The target is 7,8-dihydroneopterin aldolase, and the starting binder is a nanobody.

Target sequence: MNFNLATIKIKNLRLRTYIGINEDEIKNKQDVVVNVKIDYDAEKATNTDDMSDALNYKTITKAIIKLVEDNRFSLLEKLTADVLSIAAEHSSVRYAEVEVDKPHALRFSDSVSLTLSCNKTG

Starting binder sequence: QVQLVESGGGLVQAGDSLRLSCAASGLTFSSYAMGWFRQAPGREREFVASILSSGLQLYGTDSVKGRFAISRDNAKNTMYLQMNSLKPEDTAVYYCAAGKTLILGSEPDYWGQGTQVTVSS

A model of the two together, with the target as the first chain:
């Protein structure tokens, strides 16, 4: 049996970090919401039922949490790109997409967000 | 055949600095994540730091972040760990590791032999 790529999503990962260049943003942590989509080749794991053949979403999530919470960021671009680097590292990944929201960043809106994505050939 | 060879360990005083090196051969260095782990006597091997193929750096506990800096030189197939302000609790055997997904505690594909770091008070 052949499948198209498998997709794992990490949904609404709610974290706190320093993000922005304004004095209040430098001094105080803000909430951010991280969404990750990873399309990967899961053919071996679906045939073997062996955890060693599967993409380890727990390890990916732990790395994202540590990156985001242990660092300071000026730009959403940098924060989002660093999260994308983690999401896309494993060789089985073929496409990764990361969206990061700053809730309450704008008056009258729920959030502002940035999405970055990448394709991998292998 | 893949080889990872650590160097730069030794006996130092608390507050001193050391720079560990890991020379890699037999792999396409720039496509691998690289990392450092350490193991003190009677303790489990613990993650210290890694550097992804993208250059993104990840650090273990907050106590090593800010004192330790991981880097890589793809032209020399070498990874480094700069260790500053060393403390007796940093005493351990330090292992170089390489893997396709060497992100925090992930099981690496290759290990070095280890280099001893001893920090006296």

Every structure and every change in binding described here was computed by a model; none was measured in an experiment.

## Candidate 1: L56M/K100V

The L56M/K100V pair, one swap in CDR2 and one in CDR3, was predicted to be very harmful to binding. In the starting binder, L56 packed against target residues D82 and I86, while K100 made only slight contact with target E89, H90 and S91. Neither new side chain could be placed with confidence. M is nonpolar like L, so polarity does not explain the loss, and the two swaps cannot be separated. The starting binder remained the current lead.

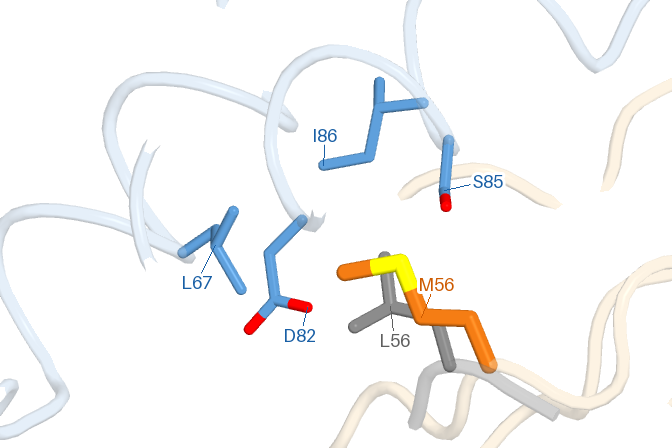
L56M at the target's L67, D82, S85 and I86, with the old side chain in gray, the new one in orange and the target's residues in blue. These views use one predicted model apiece and draw its polar contacts as dashes; some don't hold up in repeat predictions, and the text doesn't count them.

## Candidate 2: L56V

Made alone, the CDR2 swap L56V was predicted to be harmful. The L side chain had rested on target D82 and I86; the model found no reliable position for V. V is also greasy but smaller, so it may have filled this spot less well. The current lead was unchanged.

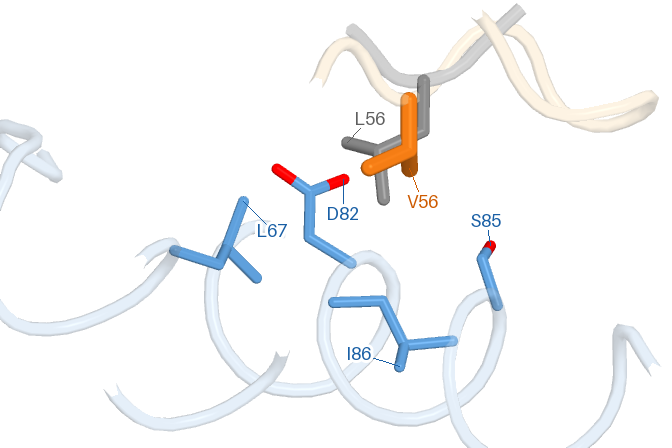
L56V beside target residues L67, D82, S85 and I86.

## Candidate 3: L104P

L104P, in CDR3, was predicted to be harmless, with binding about level with the current lead. L104 had lain against target K62, A63 and K66, whereas P104 only grazed T59 and A63. Losing that much contact at so little cost suggests that the greasy side chain contributed little here. The swap was not carried forward.

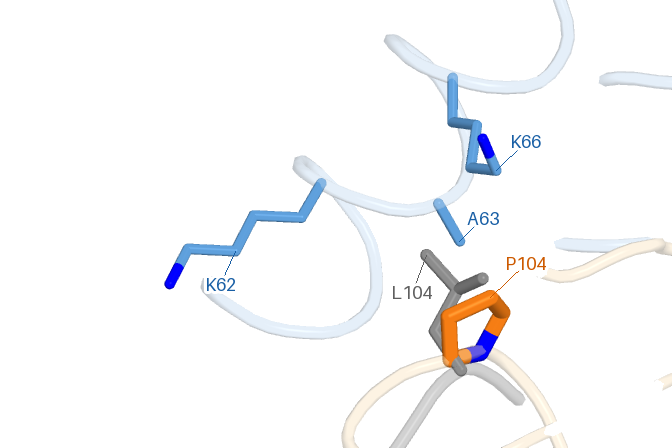
L104P beside target residues K62, A63 and K66.

## Candidate 4: K100N/T101I

Two neighboring CDR3 swaps, K100N/T101I, were together predicted to be helpful. Where K100 had made only passing contact, N100 packed against target H90. T101 had touched H90 too, but I101 turned to target T59, I60 and E89. In CDR2, L56 and L58 both gained contact with target L67. A larger, greasier side chain at 101 plausibly helped, though the pair was never split. This candidate became the current lead.

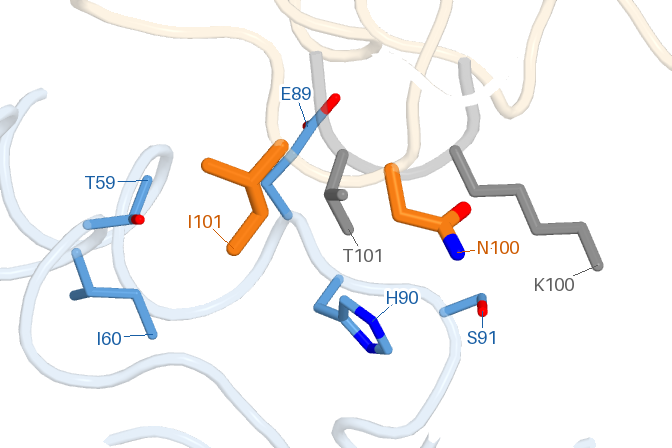
K100N and T101I beside target residues T59, I60, E89, H90 and S91.

## Candidate 5: Y59K

The swap Y59K, at the end of CDR2, was predicted to be harmless. Residue 59 held target K66 through a backbone hydrogen bond, which K59 kept; a bond made by the backbone can survive a change of side chain. Elsewhere, L58 lost its contact with target L67, and K65 lost its hydrogen bonds to target D70 and N71, yet predicted binding hardly moved. The current lead stayed in place.

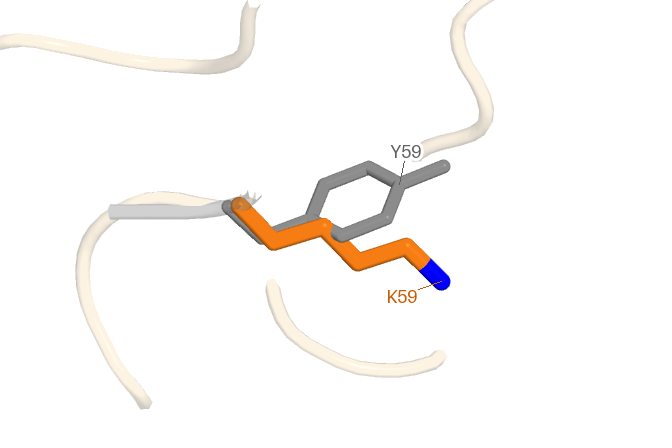
Y59K, with no target residue close enough to be drawn.

## Candidate 6: L56G

L56G was predicted to be very harmful. By this stage L56 packed against four target residues: L67, D82, S85 and I86. G has no side chain to replace those contacts, which probably accounts for much of the loss, and the model could not settle the residue with confidence. L56 was retained in the current lead.

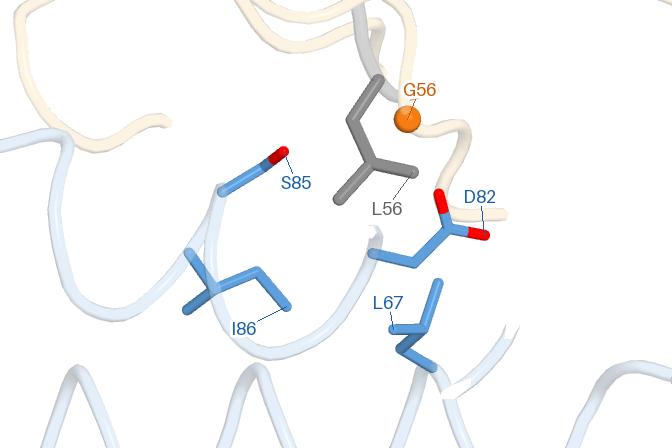
L56G beside target residues L67, D82, S85 and I86.

## Candidate 7: L56F/L58Y

The CDR2 pair L56F/L58Y was predicted to be very harmful. L56 had its four target neighbors, and L58 lay against target L67. Both replacements are larger and aromatic, and neither could be placed reliably. Excess bulk is a reasonable suspicion, but the result does not show which swap did the damage. The current lead was kept.

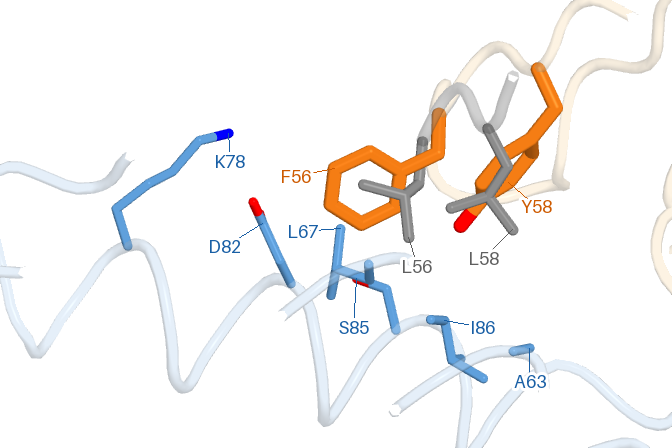
L56F and L58Y beside target residues A63, L67, K78, D82, S85 and I86.

## Candidate 8: A33K

A33K, in CDR1, was predicted to be very harmful. A33 had made a backbone hydrogen bond to target E89. K33 packed on that same residue and formed a salt bridge with it, but the backbone bond was gone. Opposite charges should attract, so the new contacts do not explain the result; the much larger side chain may have cost more than the salt bridge returned. The current lead did not change.

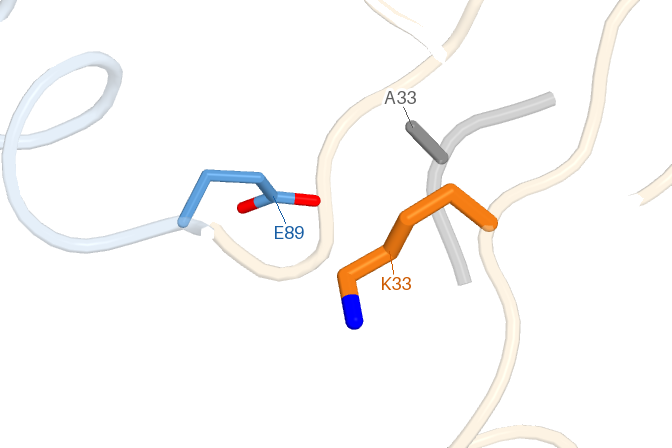
A33K beside target residue E89.

## Candidate 9: S53W/N100K

S53W/N100K, joining a CDR2 swap to a return to the starting residue in CDR3, was predicted to be very harmful. S53 had bonded to target E89 through both its backbone and its side chain, and N100 had packed against H90. Neither replacement had a dependable position. W is far bulkier than S, which may have disturbed the bonds to E89, but N100K could have contributed as well. The current lead stood.

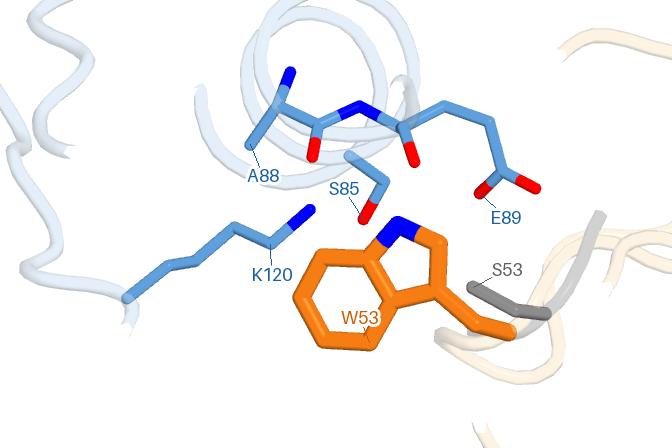
S53W beside target residues S85, A88, E89 and K120.

## Candidate 10: A33L/S54T

The pair A33L/S54T, in CDR1 and CDR2, was predicted to be very harmful. A33 had supplied its backbone hydrogen bond to target E89, while S54 had only brushed S85 and E89. The model was unsure of both new side chains. L, like K before it, is much larger than A, so a lack of room at 33 is plausible, although S54T may share the blame. The swaps were dropped.

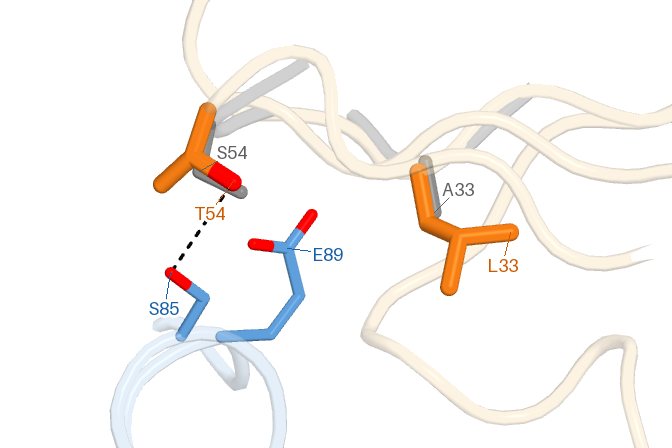
A33L and S54T beside target residues S85 and E89.

## Candidate 11: L52H

L52H, in CDR2, was predicted to be very harmful. L52 had packed against target I86 and E89, and H52 found no clear place there. Exchanging a greasy side chain for a more polar one probably weakened the contact with I86. The current lead kept L52.

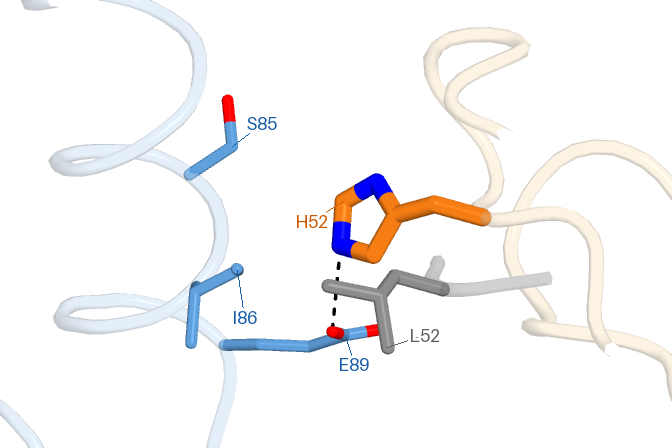
L52H beside target residues S85, I86 and E89.

## Candidate 12: I103L

I103L, in CDR3, was predicted to be harmless. I103 had packed against target A63; L103 did the same and added K66, while S54 gained a hydrogen bond to target S85. The two side chains match in size and greasiness, which fits the small effect. I103 stayed in the current lead.

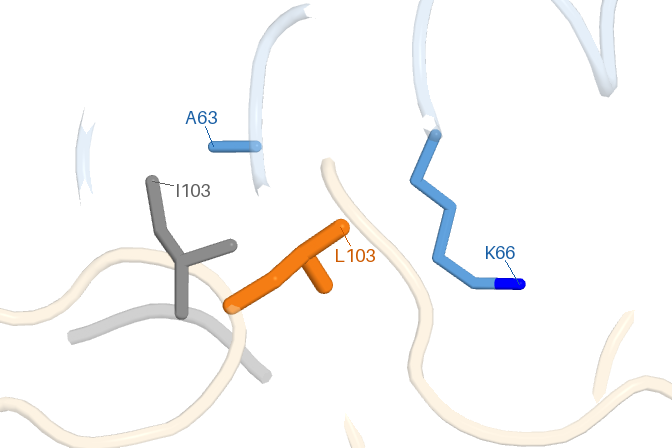
I103L beside target residues A63 and K66.

## Candidate 13: L104E

L104E, in CDR3, was predicted to be helpful. L104 by now only grazed target K62, and E104 made no steady contact at all, so the contacts do not explain the gain. A negative charge near the target's positively charged K62 and K66 may have been favorable even without a defined bond. This candidate became the current lead.

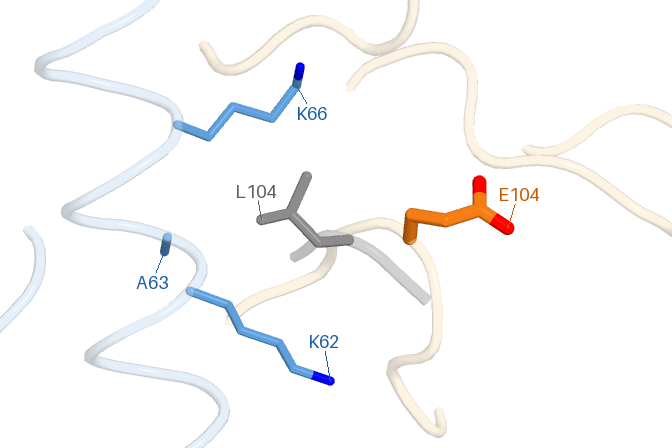
L104E beside target residues K62, A63 and K66.

## Candidate 14: I103L

Repeated in the new current lead, I103L was again predicted to be harmless. I103 had packed against target T59, K62 and A63, and L103 kept the last two. One greasy side chain again stood in for another of equal size. The swap was not adopted.

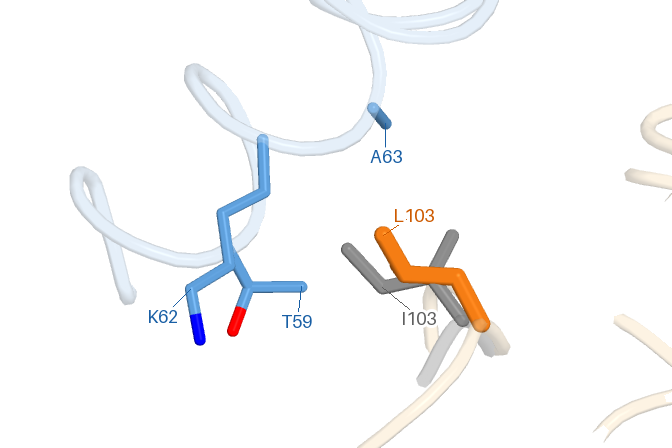
I103L, in the later lead, beside target residues T59, K62 and A63.

## Candidate 15: L56V/Q57P

The CDR2 pair L56V/Q57P was predicted to be helpful. V56 held on to target D82 but gave up L67, S85 and I86, and P57 just reached L67, where Q57 had made no steady contact. G60 lost its backbone hydrogen bond to K66. In exchange, S54 bonded to S85, I103 packed on K66, and E104 formed a salt bridge with K66. These gains may outweigh the losses. L56V alone had looked harmful in the starting binder, so Q57P or the altered surroundings may matter. This candidate became the current lead.

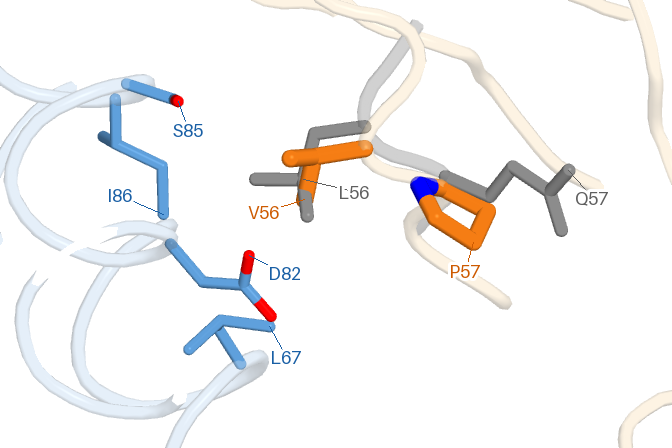
L56V and Q57P beside target residues L67, D82, S85 and I86.

## Final design

The last candidate was the best overall, with predicted binding far stronger than the starting binder's. It carries L56V, Q57P, K100N, T101I and L104E.

Final binder sequence: QVQLVESGGGLVQAGDSLRLSCAASGLTFSSYAMGWFRQAPGREREFVASILSSGVPLYGTDSVKGRFAISRDNAKNTMYLQMNSLKPEDTAVYYCAAGNILIEGSEPDYWGQGTQVTVSS

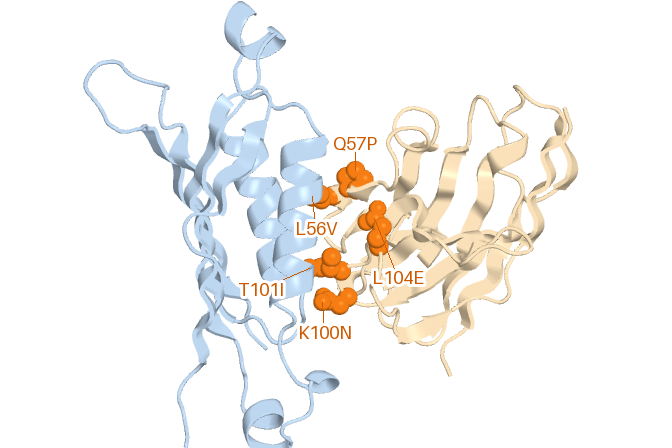
The whole final complex, with the target in pale blue, the binder in pale orange and the side chains that differ from the start as orange spheres.

## What this target favors

The predictions favored a small residue at 33, where A leaves the backbone bonded to target E89, and S at 53, which bonds to E89 twice; the evidence at 53 comes from a paired swap. They favored greasy L at 52 against I86, and either I or L at 103 against A63. N100 with I101 suited the patch around T59, I60 and H90, though only as a pair. At 104, a negative charge near K62 and K66 looked better than a greasy side chain.

Position 56 was the most sensitive to context: G failed alone, M and F failed in pairs, and V succeeded only alongside P57 in a later lead. The swaps to avoid were large side chains at 33, a polar one at 52 and, with less certainty, W at 53.